Client: The only tryptophan in my target, a spore coat protein U-like protein from Betaproteobacteria, lies against a helix of an 82-residue minibinder. Nearby, a binder strand runs between two target strands.

Target: MLALGLIGIGANALAADTATVVVGATVLSKSNCKFNAPGTATLAFGNVDPASGSPATASTSLVLRCGGAAASATFNLTHDSGQWETAPNANRMKHATASPAEYMAYTLTLTPQSATIPKNTDQTITIDGSIAPADFQNASMGSYADSVVITLNP

Starting binder: SEEEEEEEFRRRMEEARERFRERMARARSLSEARRAFDEFMRELEEIERELEERGGKPDEINADVFIFLKNDDDEEEEEEEQ

Folding the sequences together gives this model.
Amino acid sequence: MLALGLIGIGANALAADTATVVVGATVLSKSNCKFNAPGTATLAFGNVDPASGSPATASTSLVLRCGGAAASATFNLTHDSGQWETAPNANRMKHATASPAEYMAYTLTLTPQSATIPKNTDQTITIDGSIAPADFQNASMGSYADSVVITLNP
Amino acid sequence: SEEEEEEEFRRRMEEARERFRERMARARSLSEARRAFDEFMRELEEIERELEERGGKPDEINADVFIFLKNDDDEEEEEEEQ
Repeated sequence: MLALGLIGIGANALAADTATVVVGATVLSKSNCKFNAPGTATLAFGNVDPASGSPATASTSLVLRCGGAAASATFNLTHDSGQWETAPNANRMKHATASPAEYMAYTLTLTPQSATIPKNTDQTITIDGSIAPADFQNASMGSYADSVVITLNP
Repeated sequence: SEEEEEEEFRRRMEEARERFRERMARARSLSEARRAFDEFMRELEEIERELEERGGKPDEINADVFIFLKNDDDEEEEEEEQ
């Protein structure tokens, strides 16, 4: 393969040939899953009792379904960290009126976050939110809110 | 009375939440959803500030997280249009 003339036959390991071989492989990774309507959900903690010694919790759900040519498909869910996070997965709600701004931390859990399911089958995902007592027990009164995007990934 | 003002405040807050839910149900893009959320936060601020201006104050913590669901391929099409 070290032929002089250098190989001008394209039989050597030149980068140009790799592009042709790889094209077929990229078809295999795309998810064919989609959220069922509606495209929104709400975690309503409602009124949070600052004297509670237990986490404040909320739960809702979403449904997704997968199609495509295969008999089954895999989905992966991610969520962003909301509008006012301090770090990845360090989500915070914002107080409506406080100045300077005040926040309340919460956690968000998707169950299942990923799975392989038969095509044309509804899969329910539970969305759970939690606020630890340390995060609400000394919080200012008033309304707190955040907005989160949940993304369906391959 | 204090109880009547509190009930009216709660009613206005619930109305604001309902308007927000309707906008979110109609939102067709992430940008529309974010705009709806920004308007909701503005409405909450207005309602609570008006309560404070009348000498009242919230006596409850109320908390919600609103969720927009994005399919894998939605973002690519919207990015090209922007």

Consultant: All structures and binding effects here are computed estimates that await experimental confirmation. Each round is compared with the baseline, the best design so far, and substitutions carry forward only when I say so.

Client: Take F40Y+M41V+E48L+N62S. On the helix, F40 grazes target A145, M41 touches target W84 and K94, and E48 hydrogen-bonds to target S143. Strand residue N62 bonds to target N47. Which way would binding move?

Consultant: Sharply downward, by prediction. Y40 and V41 make no lasting contact, L48 shifts to target T97, and S62 keeps only backbone bonds. The helix probably loses its anchors.

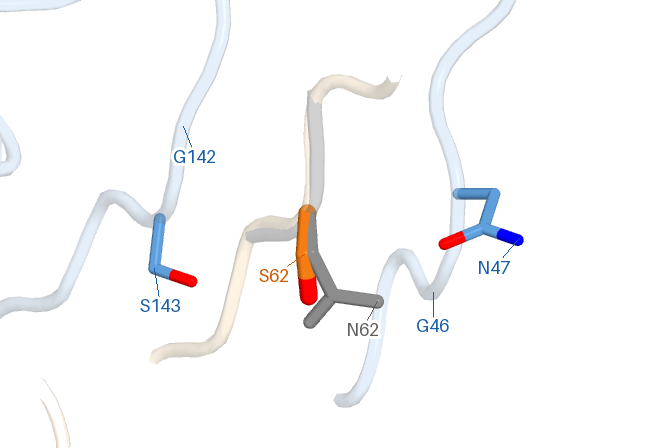
N62S beside target N47 and S143, with the old side chain gray, the new one orange and target residues blue. Throughout, dashed lines are the polar contacts of just the one model drawn; a bond that most other predictions lack is treated as absent in the text.

Client: Is R10L+F40L+E60L+D64N a gain or a loss? R10 and F40 hardly engage, loop residue E60 bonds to target N47, and D64 pairs with the target backbone.

Consultant: A predicted loss. L60 gives up the hydrogen bond to target N47, but backbone pairing survives, so the cause is unclear.

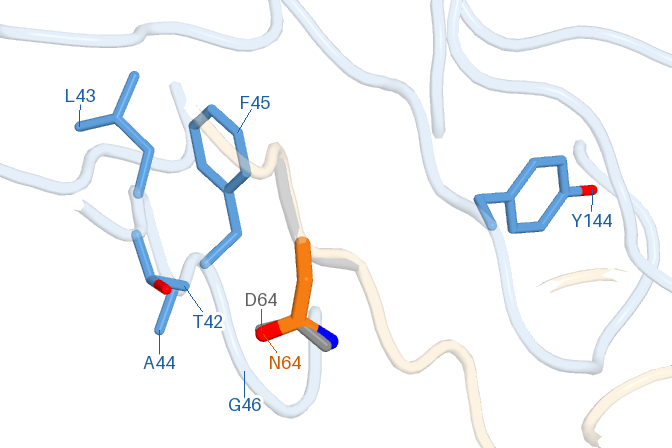
D64N near target A44 and Y144.

Client: Does I61L+F66S+K70E+N71S help, or is it a liability? I61 nestles among target V48, M104, M141 and Y144; the others touch target T42, V149 and K34, respectively.

Consultant: A large liability, as modelled. L61 stays seated, but S66 and E70 lose their packing and S71 drops a bond to target F35. Backbone pairing alone seems insufficient.

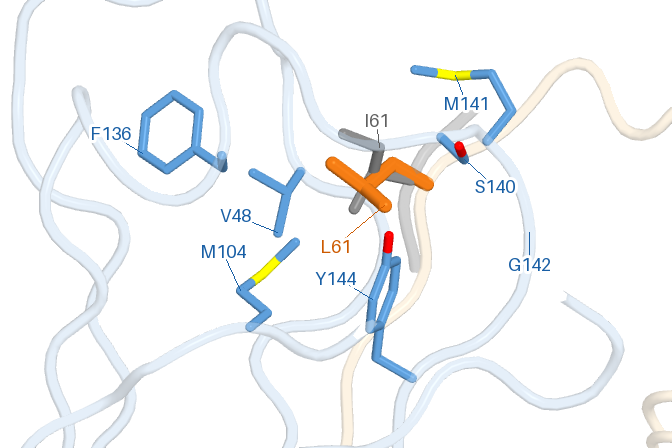
I61L among target V48, M104 and Y144.

Client: What's E48M+I61F+D64S+D72T likely to do? E48 bonds to target S143, I61 fills its pocket, and both aspartates pair with the target backbone.

Consultant: Likely diminish predicted binding greatly. No reliable complex emerges, so crowding by phenylalanine is only a guess.

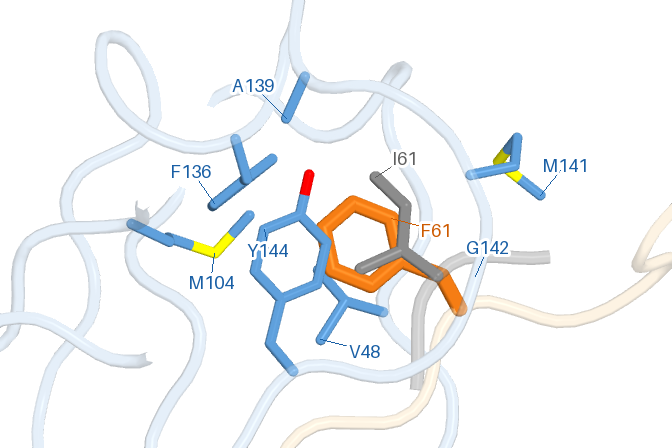
I61F among target V48, F136 and Y144.

Client: Would R34K+F37M+D64Y+F68L loosen the hold? R34 skims the surface, F37 lies on target Q83, W84 and A145 through S147, and D64 and F68 make backbone bonds.

Consultant: Yes, the computed hold loosens. Y64 and L68 add packing, but M37 moves to target T40. Removing the aromatic ring from the tryptophan patch plausibly outweighs those gains.

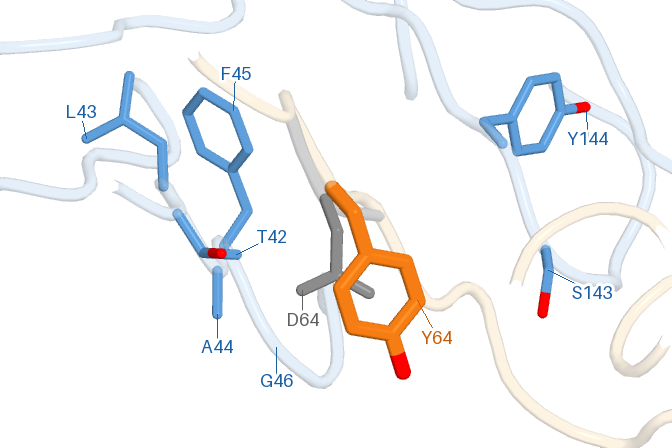
D64Y near target A44 and Y144.

Client: Where would E45Q+I61V+I67V+K70I move binding? E45 touches target T97, I61 its pocket, and K70 target V149; I67 sits among target A41, L43, I127 and I150.

Consultant: Downward, in the predictions. V61 loses target M104, V67 packs only against target I150, and I70 drops a backbone bond. The shorter valines probably underfill the groove.

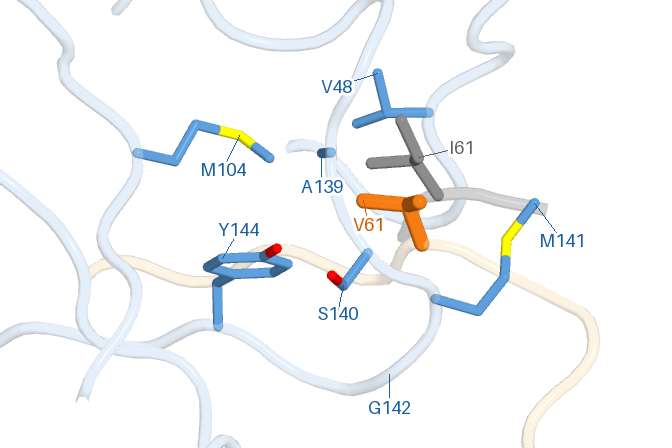
I61V among target V48, M104 and Y144.

Client: Gain or loss for P58L+D64Q+F68Y+K70R? Loop residue P58 rests on target M141 and G142, D64 and F68 make backbone bonds, and K70 touches target V149.

Consultant: A predicted gain, and this becomes the baseline. Those contacts persist, R70 adds a hydrogen bond to target T151, and binder I61 gains target P50 and A139. Arginine's reach may help, though no substitution is isolated.

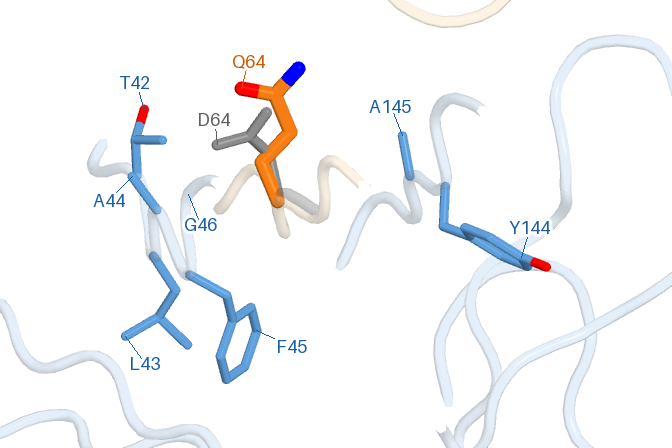
D64Q near target A44, Y144 and A145.

Client: Does F40L+E48I+R49Y+I61L improve binding? F40 is free of the target, E48 and R49 bond to target S143 and T97, and I61 occupies its pocket.

Consultant: It's a major predicted liability. L61 still packs, but I48 and Y49 lose those hydrogen bonds, suggesting this end of the helix needs polar partners for the target.

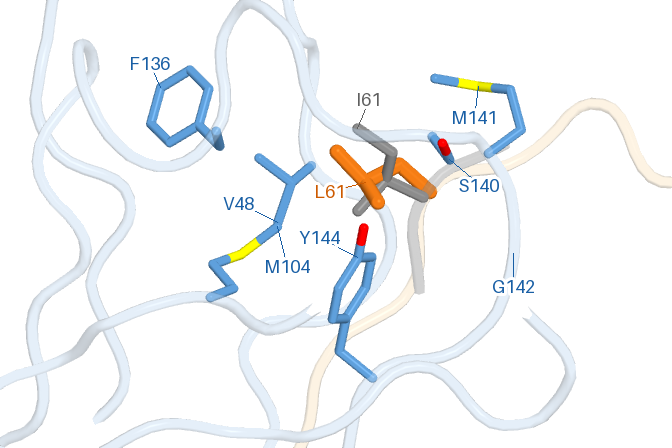
I61L beside target V48, M141 and Y144.

Client: What might L30M+L58F+E60M+I61P do? The old residues touch target V149, M141, N47 and V48, respectively.

Consultant: Diminish binding, by the estimates. M30 and F58 keep their partners, but M60 loses its hydrogen bonds and P61 stops packing against target V48 and M141. The strand's entrance probably sits less snugly.

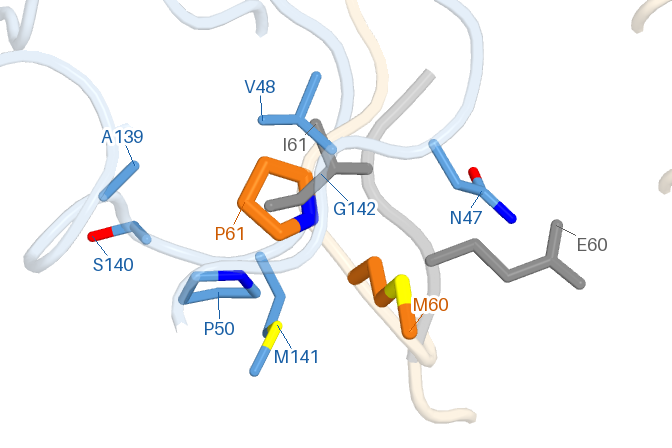
I61P+E60M near target N47, V48 and M141, with the old binder laid onto the new pose.

Client: Would E45R+E60L+N62A+L69R weaken the hold? E45 touches target A96 and T97, E60 and N62 bond to target N47, and L69 sits among target F35, G39, L62 and I150.

Consultant: Yes, the predicted hold loosens greatly, with no dependable arrangement. Putting charged arginine at a hydrophobic pocket is a likely cause.

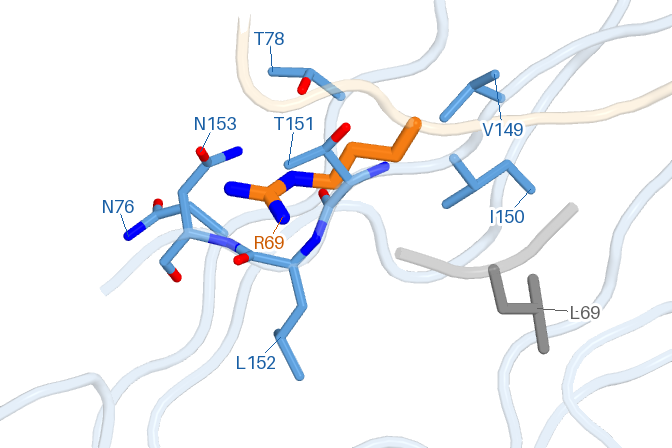
L69R near target I150 and L152, with the variant laid onto the earlier design's pose.

Client: In what direction would E60F+I67W+L69Q+N71V take binding? E60 and N71 bond to target N47 and F35, while I67 and L69 both contact target I150.

Consultant: Steeply downward, as computed. The binder's placement is uncertain; bulky tryptophan and polar glutamine may both suit the greasy groove poorly.

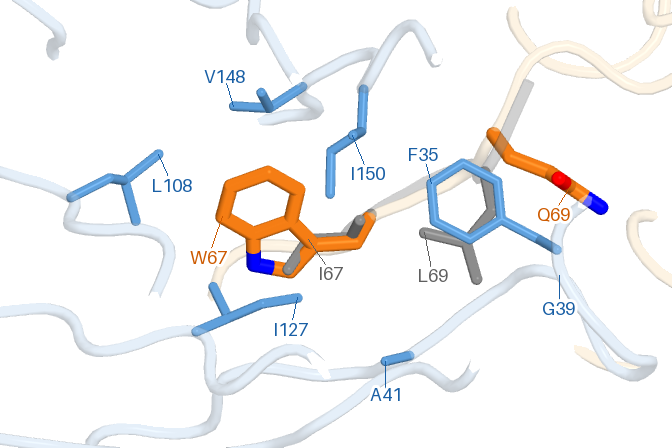
I67W+L69Q among target F35, I127 and I150.

Client: Is N62T+A63P+Y68K+D72A a gain or a loss? N62 and D72 bond to target N47 and S31, A63 touches target F45 and M93, and Y68 makes backbone bonds.

Consultant: Seemingly neither; a predicted wash. P63 adds target V48, M104 and I131 but loses a backbone bond to target G46. T62 switches to target S143, K68 stays paired, and A72 leaves target S31 for L152 and N153. Gains and losses may cancel.

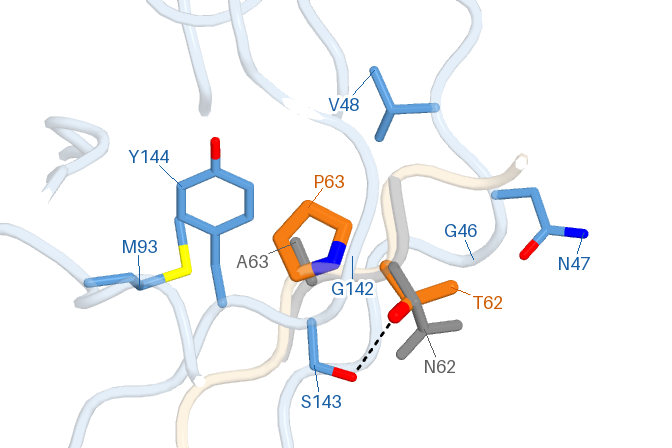
A63P+N62T near target V48, M93 and S143.

Client: Is M41I+A63L+V65Y+D72N an improvement or a liability? M41 touches target W84 and D72 target S31. A63 and V65 point inward at target M93, with V65 also meeting target L43, Y106 and V148.

Consultant: A severe liability in the predictions, which give no trustworthy complex. Two enlarged inward side chains could overfill the groove.

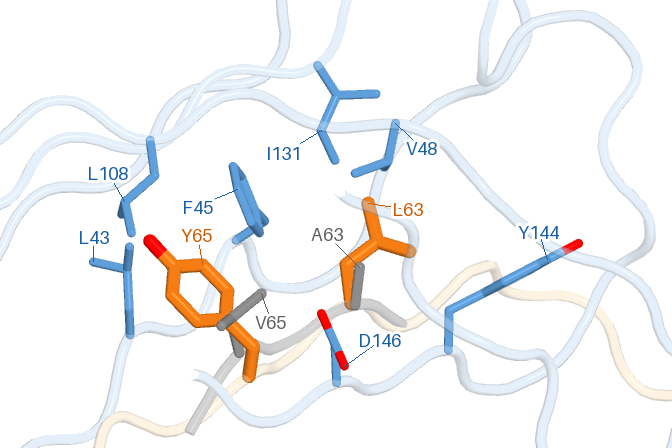
V65Y+A63L among target L43, F45 and I131.

Client: What's R21E+E45D+A63P+D74E likely to do? R21 and D74 have no stable partners, E45 touches target A96 and T97, and A63 target F45 and M93.

Consultant: Likely enhance predicted binding, so it becomes the baseline. D45 keeps target T97, and P63 again reaches target V48, M104 and I131, while binder E60 and N62 lose their bonds to target N47. Proline's compact ring plausibly fills spare room, although its earlier neutral showing suggests the accompanying substitutions matter.

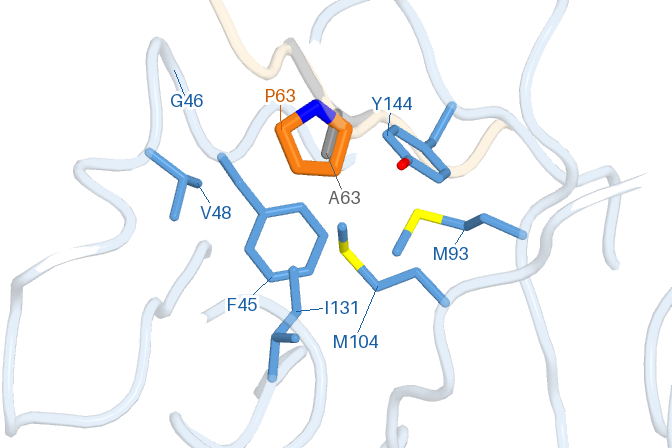
A63P among target F45, M93, M104 and I131.

Client: Would you expect M41I+I61T+Q64E+N71G to loosen the hold? Those positions currently touch target W84, V48, A44 and K34, respectively.

Consultant: Yes, I expect it to loosen greatly. No convincing pose remains to explain why, but threonine brings a hydroxyl to a hydrophobic pocket and glycine removes a bonding side chain.

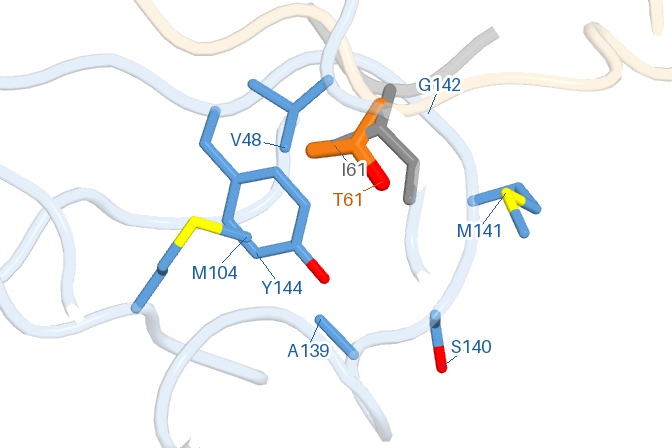
I61T among target V48, M141 and Y144.

Client: Which way does L44G+D45E+Q64A+L69F move binding? The first three touch target A96, T97 and A44, and L69 fills the pocket at target F35.

Consultant: Far downward, as modelled. G44 and A64 lose their packing, and F69 trades target I150 for P38 and T40. The ring may fit poorly, and glycine may destabilize the helix.

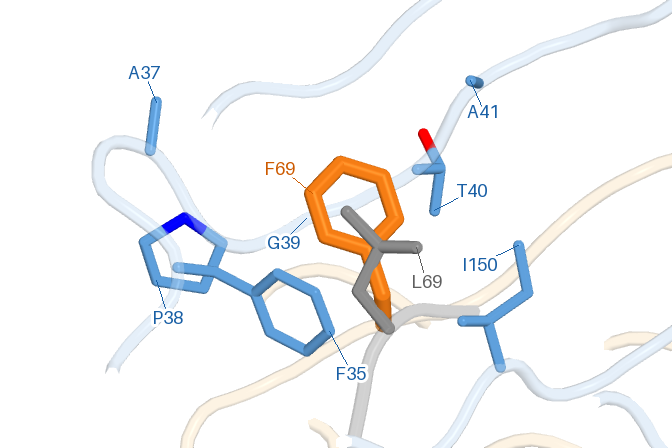
L69F near target F35, P38 and I150.

Client: Would you call F37Y+E48K+I61Y+L69I a gain or a loss? F37 covers target W84, E48 bonds to target S143, and I61 and L69 fill pockets at opposite ends of the groove.

Consultant: A heavy predicted loss, without a settled pose. Several anchors change together, so the blame cannot be assigned.

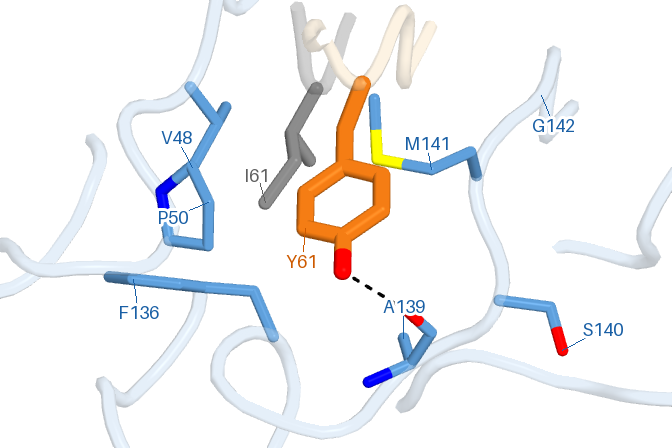
I61Y near target V48, P50 and F136.

Client: Does R34G+I61Y+L69G+D73E help or hurt? R34 and D73 only brush the target, while I61 and L69 occupy those same pockets.

Consultant: It's predicted to hurt badly. Y61 bonds to target F136 and A139 but loses its backbone bonds to target N47 and V48, and G69 leaves its pocket empty. The new bonds apparently cannot compensate.

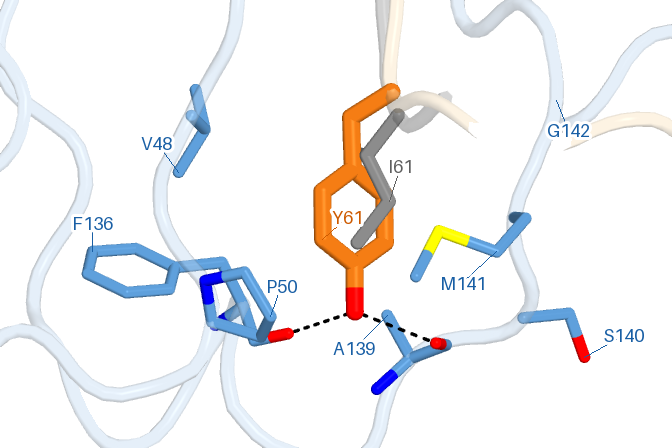
I61Y beside target F136, A139 and M141.

Client: What would M13D+E48R+I61L+V65A do? M13 grazes target S143, E48 bonds to it, I61 fills its pocket, and V65 contacts target L43, M93, Y106 and V148.

Consultant: Greatly diminish computed binding. R48 keeps a bond to target S143 and L61 remains seated, but A65 loses target M93 and V148, probably leaving a cavity.

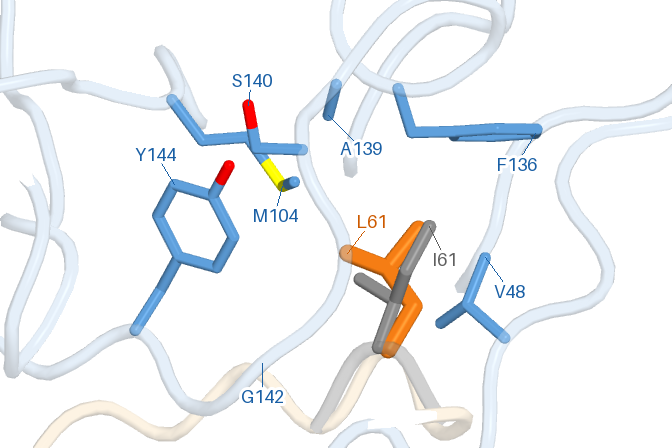
I61L among target V48, A139 and Y144.

Client: Which design comes out best, and what does this target want?

Consultant: The best carries P58L+D64Q+F68Y+K70R and R21E+E45D+A63P+D74E, and its predicted binding is far better than the starting binder's.

Final binder: SEEEEEEEFRRRMEEARERFEERMARARSLSEARRAFDEFMRELDEIERELEERGGKLDEINPQVFIYLRNDDEEEEEEEEQ

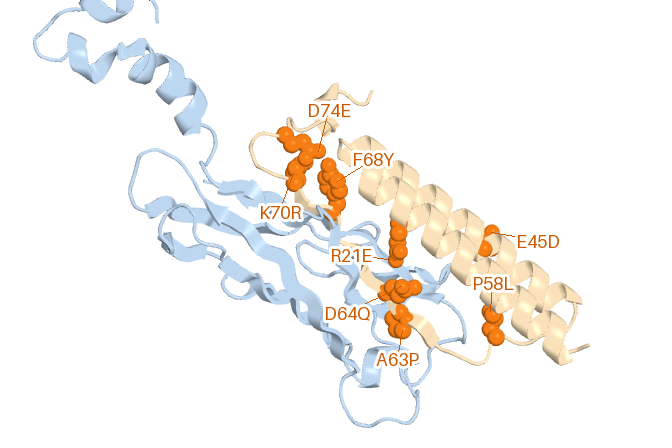
The final complex, with the target pale blue, the binder pale orange and side chains that differ from the start as orange spheres.

Consultant: The predictions favor a strand that pairs with the target backbone on both sides and points closely fitting hydrophobic side chains inward: isoleucine at binder positions 61 and 67, proline or alanine at 63, valine at 65 and leucine at 69. The intervening positions appear more flexible, with asparagine or threonine at 62 and several side chains at 68. The best design also has F66 against target T42 and R70 reaching target T151.

On the helix, they favor aromatic F37 and hydrophobic M41 against target W84, with E48 hydrogen-bonding to target S143. Every variant replacing one of those three fares worse. They disfavor charged, polar or aromatic residues at the inward strand positions, and smaller ones that leave pockets empty. Since substitutions always come in groups, each of these preferences remains an inference.